Student: How does a minibinder grip a surface that is largely loop, with exposed backbone and nonpolar patches set among charges? That is the problem at this site on a bacterial nucleoside 2-deoxyribosyltransferase.

The target is: MTSDSTATRPTALREVFVGGPFLQLVDPKTGLMSESDRLKFHRLIEHFEQRGATVYNAHRREAWGAEFLTAAEATKRDYLEISRSDLFIAFPGVPASAGTHVEIGWASALRKPMVLMLEKEQKHTFLVTGLENQANVEFIWFADPTEIYAHLDTAVDRVLARSGERTTIG

The starting binder is: NKKVGRLPFTLEFGGIELIVRVQMKKDEDEDEKDTTKLLRLLIAPEDSKNGEIKAFEAKIPVEYLDDEEKLKEVLKEKTRKFLQ

Folding the sequences together gives this model.
Amino acid sequence: MTSDSTATRPTALREVFVGGPFLQLVDPKTGLMSESDRLKFHRLIEHFEQRGATVYNAHRREAWGAEFLTAAEATKRDYLEISRSDLFIAFPGVPASAGTHVEIGWASALRKPMVLMLEKEQKHTFLVTGLENQANVEFIWFADPTEIYAHLDTAVDRVLARSGERTTIG
Amino acid sequence: NKKVGRLPFTLEFGGIELIVRVQMKKDEDEDEKDTTKLLRLLIAPEDSKNGEIKAFEAKIPVEYLDDEEKLKEVLKEKTRKFLQ
């Protein structure tokens, strides 16, 4: 019976990076992400913002496909935002999102607390699922994206708790 | 003003129907004196489930953003030139 799990549930998260597939979700005929894909990311962003966090997200930043940053600008922004974030949370995507996988690589190398949402019954990249014992990560497996919210706070609490205890063993 | 840059259009090239999406450069570090706007045009076959096959950038006068038909015609011309 410890005080660390019940007495202080502060809004310790100040900055959150929310990632996931982008270009592969942009409808070539409209130039925008579908309403359902926009809603998926909107809900996740709102979840953290309602809890007081600043959320970084490329989909919102680039107007859901209507705007662009140059490769240099986007790379610089994403790397800096991941570097300053207290939590990295993302959908790696099916099919695998190349950009998101690079970001996962950055976040894991920077030893960020990570929550990764993975589609059930789908094949995922070996170097993503293999992070289980290499990085501070929790996986949330889902069939419908709304399912993640039953597990989200617990997953986030676990990765943040491990950040306070973690020591590097080379 | 910036809303006109969201106008996808189609064109035929080499016997293939293409769809062209238009993205506007986000104004991160631009000043208010710019007389042109940078657009990125993303070209794919109309019947493709995949993303773009080619892309290019074009500058257009900002006054064209308020004239949808003129903008579309200018962008079709620029797209055809790029594809040649």

Tutor: The structures and binding outcomes here all come from computation, with nothing measured in an assay. At the start, binder M24 and K26 pair with the backbone of target A66 and F68, while binder L38 and R40 rest against F68. Binder I19 and R21 meet a second target loop, V26 to G31. Each candidate is compared with the incumbent, the best design so far.

Student: What does R21S do, in the binder's second strand?

Tutor: It is predicted to be advantageous and becomes the incumbent. Arginine lay against target V26, P28 and G31. Serine still touches P28 and hydrogen-bonds to the backbone of P28 and G31, while binder A44 also reaches P28. A small polar side chain probably lets this loop sit closer.

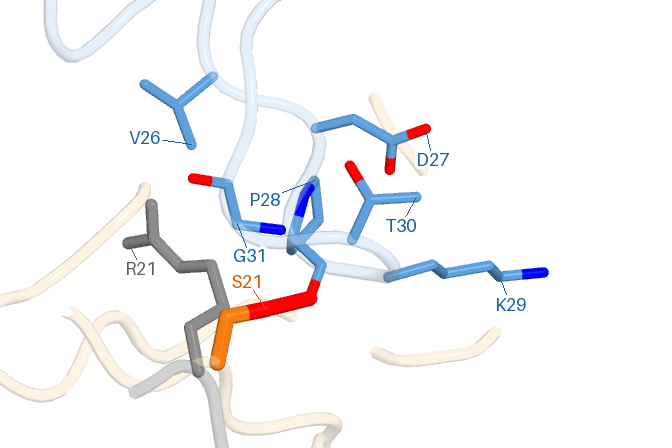
R21S beside target V26 to G31, with the old side chain gray, the new one orange and target residues blue. The close-ups each come from a single predicted structure, whose polar contacts are dashed; a bond that most other predictions lack is treated as absent in the text.

Student: And P8R/I53T, both in binder loops?

Tutor: That candidate scores below the incumbent. Proline touched target K29, whereas arginine hydrogen-bonds to the backbone of K29 and T30. Position 53 only grazes the target with either side chain, and binder Q23 stops resting on target G65. Neither mutation can be blamed individually.

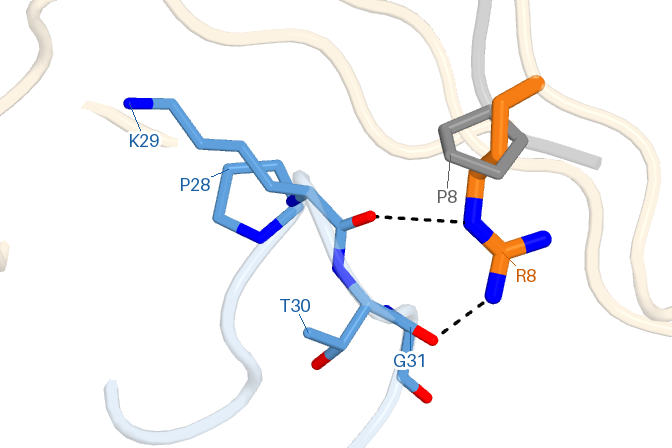
P8R with target P28 to G31.

Student: What about E28K/R40Q?

Tutor: The pair is predicted to be severely damaging, and no reliable pose emerges. Binder E28, in a loop, formed a salt bridge with target R77, and R40, in the third strand, lay on target F68. Lysine might repel R77 and glutamine might cover the ring less well, but both are inferences.

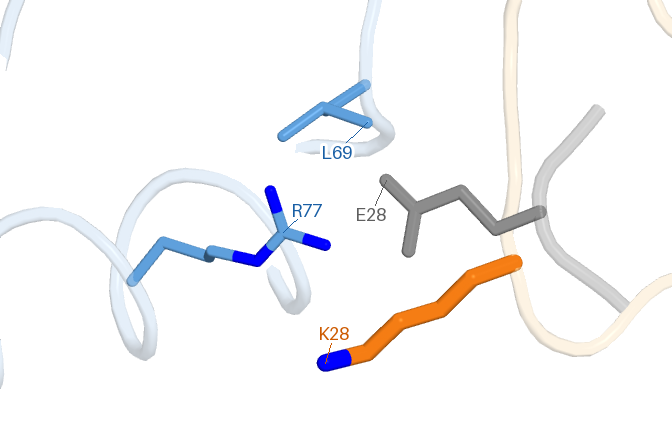
E28K laid onto the earlier design's pose, with target L69 and R77.

Student: How does the loop mutation N50K fare?

Tutor: It is predicted to be tolerated, with no gain, so the incumbent stays. Neither asparagine nor lysine keeps a steady contact with the target here.

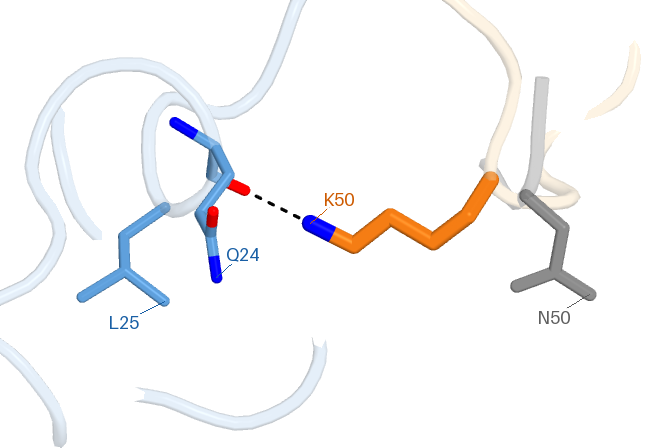
N50K with target Q24 and L25.

Student: Suppose the binder's loops take E28M/K49R.

Tutor: This is expected to enhance affinity, and both mutations are kept. Methionine gives up the salt bridge to target R77 and settles against target L69, a nonpolar partner that suits it. Position 49 has no lasting contact before or after. Methionine is the likelier contributor, though it is not isolated, and the salt bridge appears dispensable.

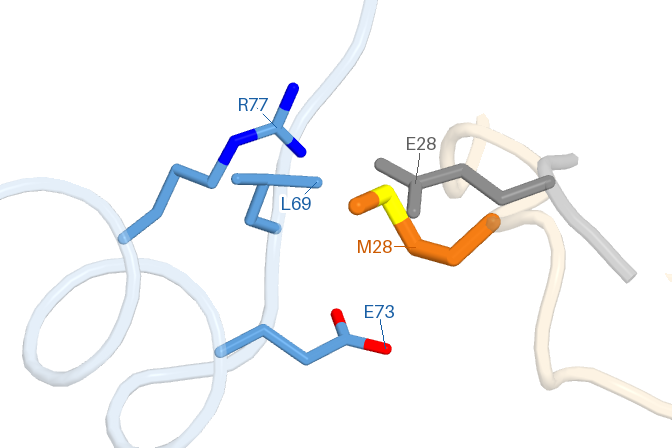
E28M with target L69, E73 and R77.

Student: What does P8R do alone?

Tutor: It scores far below the incumbent. Proline only brushed target K29; arginine bonds to that residue's backbone and lies against K29 and T30. However, binder Q23 loses a hydrogen bond to target G31, and binder M28 leaves target L69. The local gain may come at the expense of the wider fit.

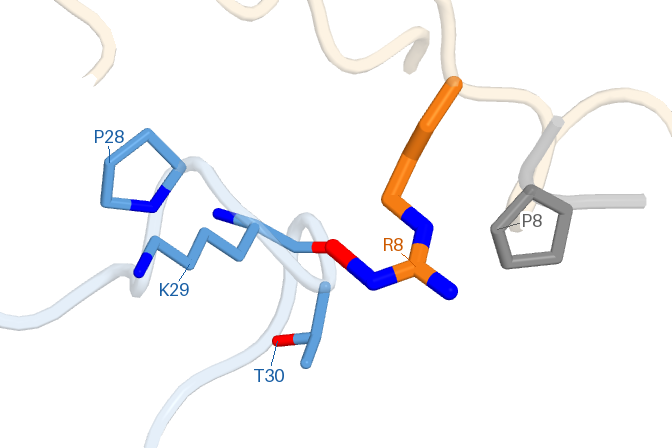
P8R with target P28, K29 and T30.

Student: And I53Y?

Tutor: Tyrosine is predicted to be advantageous and joins the incumbent. Isoleucine touched target P28. The larger ring covers both V26 and P28, and the residue hydrogen-bonds to the backbone of target L23. Binder S48 and N50 also gain hydrogen bonds, to target K29 and L25 respectively. A ring with a polar tip seems to suit this mix of nonpolar surface and exposed backbone.

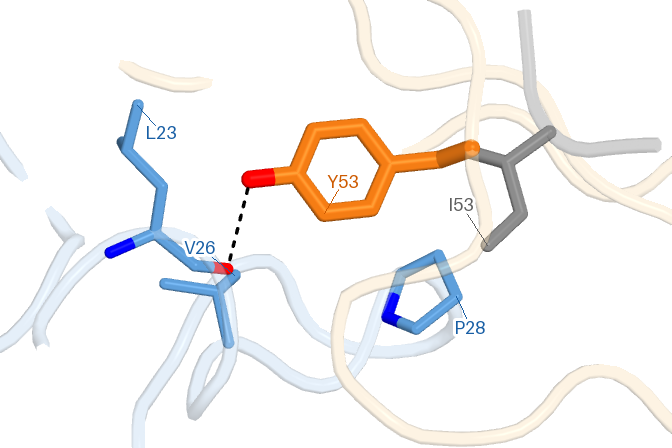
I53Y with target L23, V26 and P28.

Student: What comes of P8R/I19D?

Tutor: It is expected to reduce affinity sharply, and the complex has no dependable pose. Binder I19, in the second strand, rested against target K29. Aspartate might seem a natural partner for lysine, but it cannot replace nonpolar contact with the lysine's hydrocarbon stem, and it favors strands less. This pair alone cannot show which mutation is responsible.

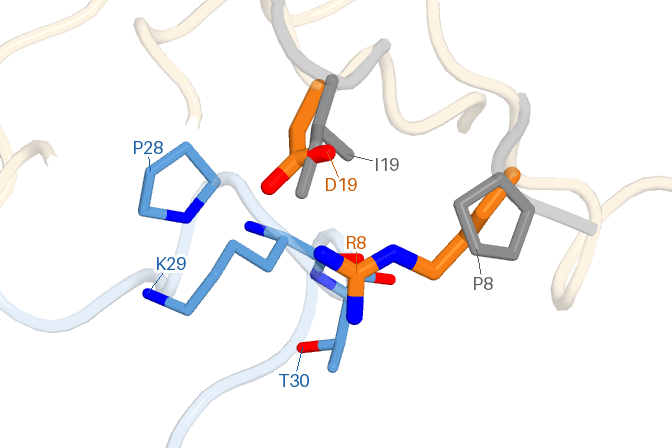
I19D and P8R laid onto the earlier design's pose, with target P28, K29 and T30.

Student: Then what about P8R by itself, now that Y53 is present?

Tutor: It scores level with the incumbent and is not adopted. Arginine again bonds to the backbone of target K29, which proline hardly reached, and binder L42 gains contact with target P28. The effect at position 8 seems to depend on the surrounding design. This also points suspicion at I19D in the previous pair.

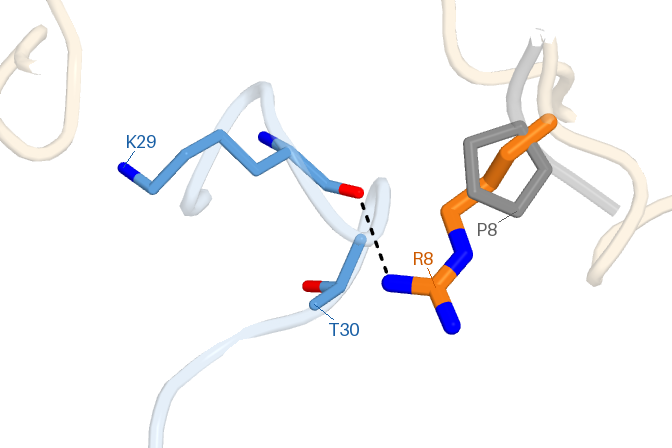
P8R with target K29 and T30.

Student: How does I16T/N50K compare?

Tutor: It scores above the incumbent, and both mutations carry forward. Position 16, in the second strand, stays clear of the target. Binder N50 was bonding to the backbone of target L25 and touching L25 to D27; lysine keeps the L25 packing and forms a salt bridge with target D37. Perhaps Y53 now holds this loop within reach, which would explain why N50K was neutral earlier, but I16T may contribute too.

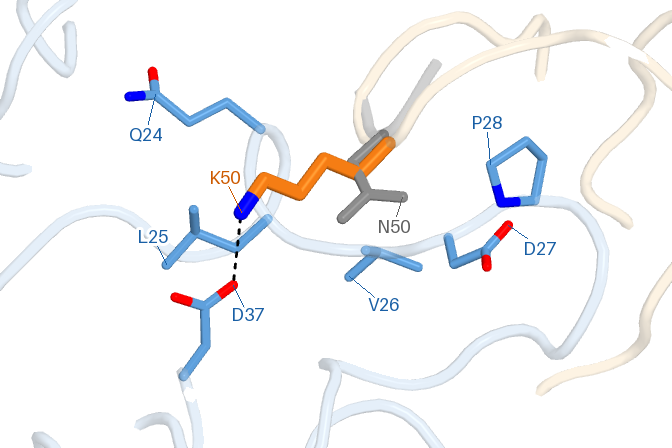
N50K with target Q24 to P28 and D37.

Student: What happens with Y53T?

Tutor: The prediction is heavily damaging. Threonine still touches target P28 but loses V26 and the hydrogen bond to L23. Binder S48 also lets go of target K29, and binder K50 of target L25 and D37. This supports the idea that tyrosine anchors the whole binder loop.

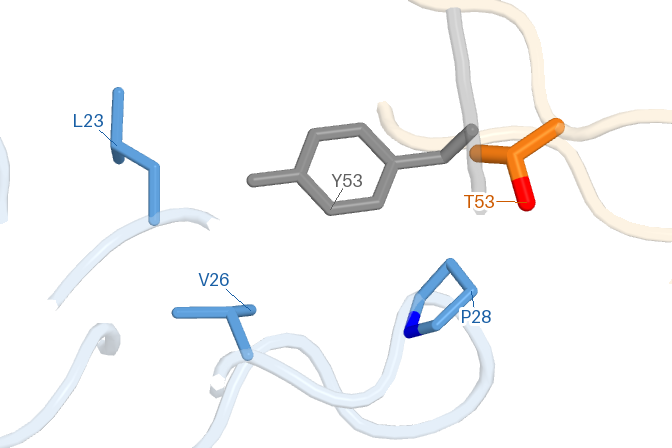
Y53T with target L23, V26 and P28.

Student: And P8R/I19D on this incumbent, with T16 and K50?

Tutor: Again it scores far below, without a trustworthy pose. The incumbent's I19 rests on target K29 and its P8 just skims it. The newer mutations evidently do not compensate for replacing those two with charged residues.

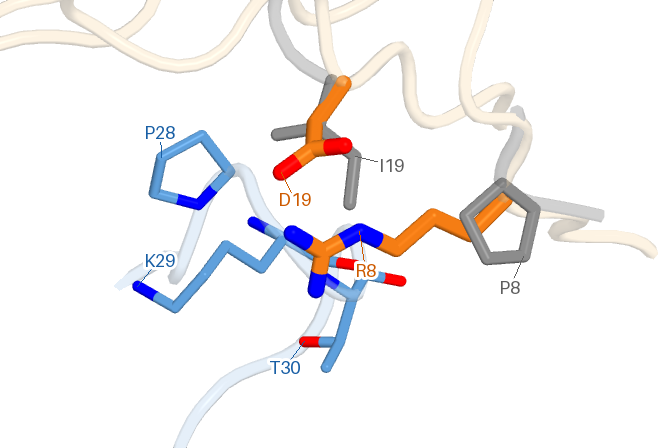
P8R and I19D laid onto the earlier design's pose, with target P28, K29 and T30.

Student: What about D31S, in a binder loop?

Tutor: It is predicted to be tolerated but no better, and is set aside. Aspartate sat near the like charge of target E73, while serine makes no steady contact. Binder S21 also loses its contact with target T30 and its bond to G31. Any relief from repulsion may be small, or offset by those losses.

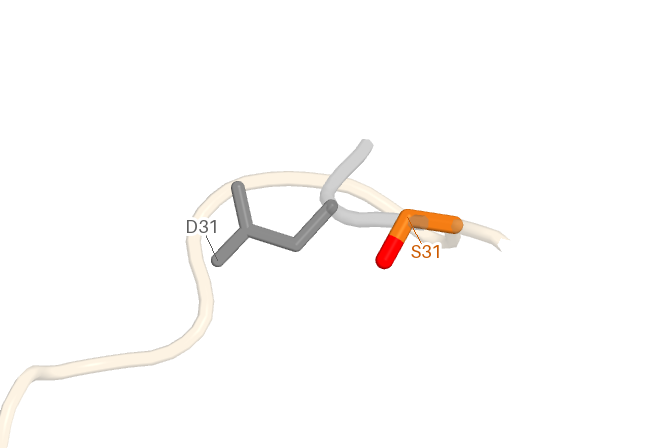
D31S with the old binder laid onto the new pose, and no target residue near enough to draw.

Student: How does V4I/Y53T do?

Tutor: A large reduction in affinity is expected. Binder loop position 4 stays off the target either way. Threonine touches target L23 but lacks tyrosine's hydrogen bond there and its cover of V26 and P28, and binder S21 and S48 lose contacts too. Since Y53T alone fares similarly, it is the probable cause.

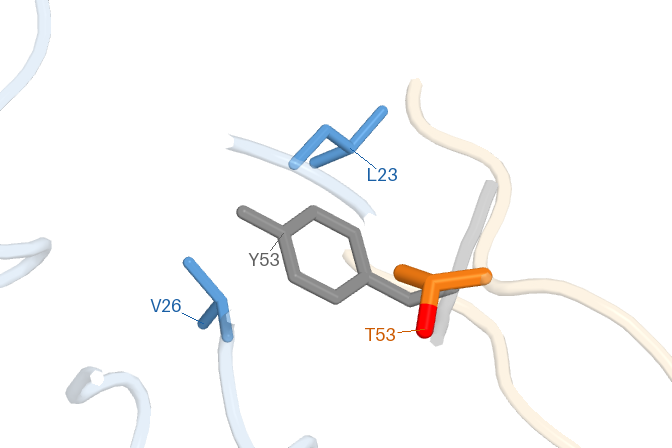
Y53T with the old binder laid onto the new pose, beside target L23 and V26.

Student: What is the outcome for Q23M/E52F?

Tutor: This pair is predicted to be strongly damaging. Binder Q23, in the second strand, hydrogen-bonded to the backbone of target G31 and G65, linking both target loops. Methionine touches target L23, G65 and F68, but its side chain cannot supply those bonds. Binder loop position 52 remains marginal, and S21 and Y53 each lose a hydrogen bond. The missing amide is a plausible cause, though E52F cannot be excluded.

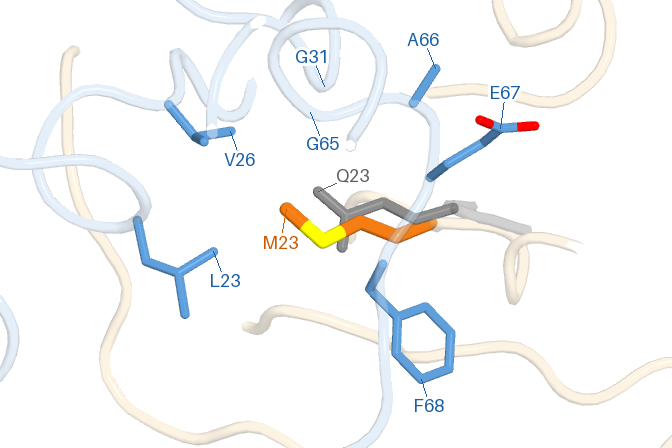
Q23M with target L23, V26, G31 and G65 to F68.

Student: And V4I/G5L?

Tutor: It scores about even with the incumbent, which stays. Neither binder loop position holds a contact before or after, so the extra nonpolar bulk apparently finds no partner.

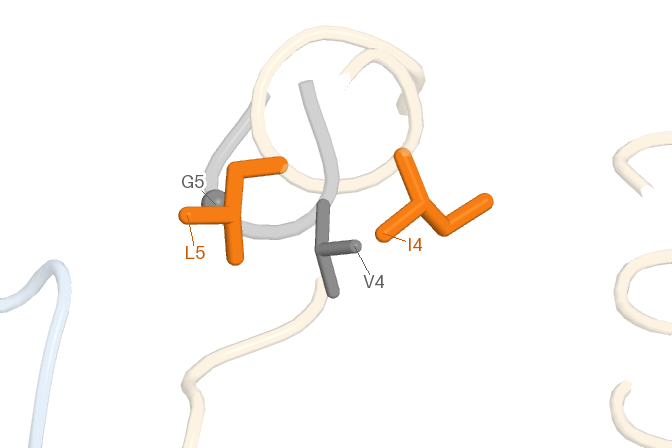
G5L and V4I, with no target residue near enough to draw.

Student: Which design is best overall?

Tutor: The one carrying I16T/R21S/E28M/K49R/N50K/I53Y. It scores far above the start, with a confidently predicted interface.

Its sequence is: NKKVGRLPFTLEFGGTELIVSVQMKKDMDEDEKDTTKLLRLLIAPEDSRKGEYKAFEAKIPVEYLDDEEKLKEVLKEKTRKFLQ

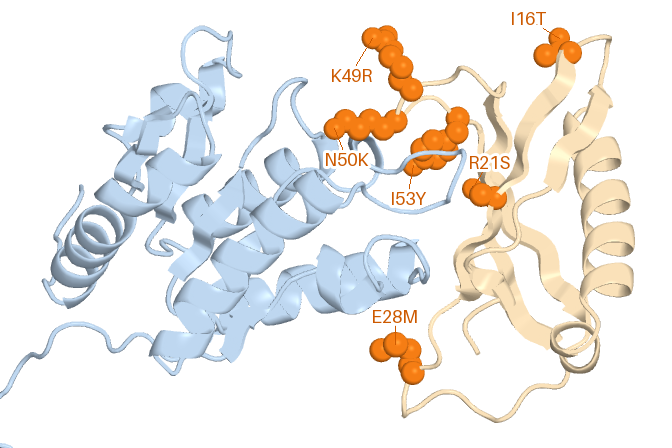
The final complex, with the target pale blue, the binder pale orange and side chains that differ from the start as orange spheres.

Student: So what does this target want from a binder?

Tutor: The predictions favor holding both target loops. At one, binder M24 and K26 pair with the backbone of target A66 and F68, while binder K25, L38, R40 and E57 surround F68, and K25 forms a salt bridge with target E73. At the other, they favor a small hydrogen-bonding serine at binder position 21 and tyrosine at 53, over target V26 and P28.

With less certainty, because these positions changed in pairs, they favor glutamine at 23 to link the loops, nonpolar side chains at 19 and 28 for target K29 and L69, and, with Y53 present, lysine at 50 for target D37. They argue against threonine at 53 and against the pairs P8R/I19D, E28K/R40Q and Q23M/E52F. Arginine at 8 is neutral at best, and added bulk at 4 and 5 brings no predicted benefit.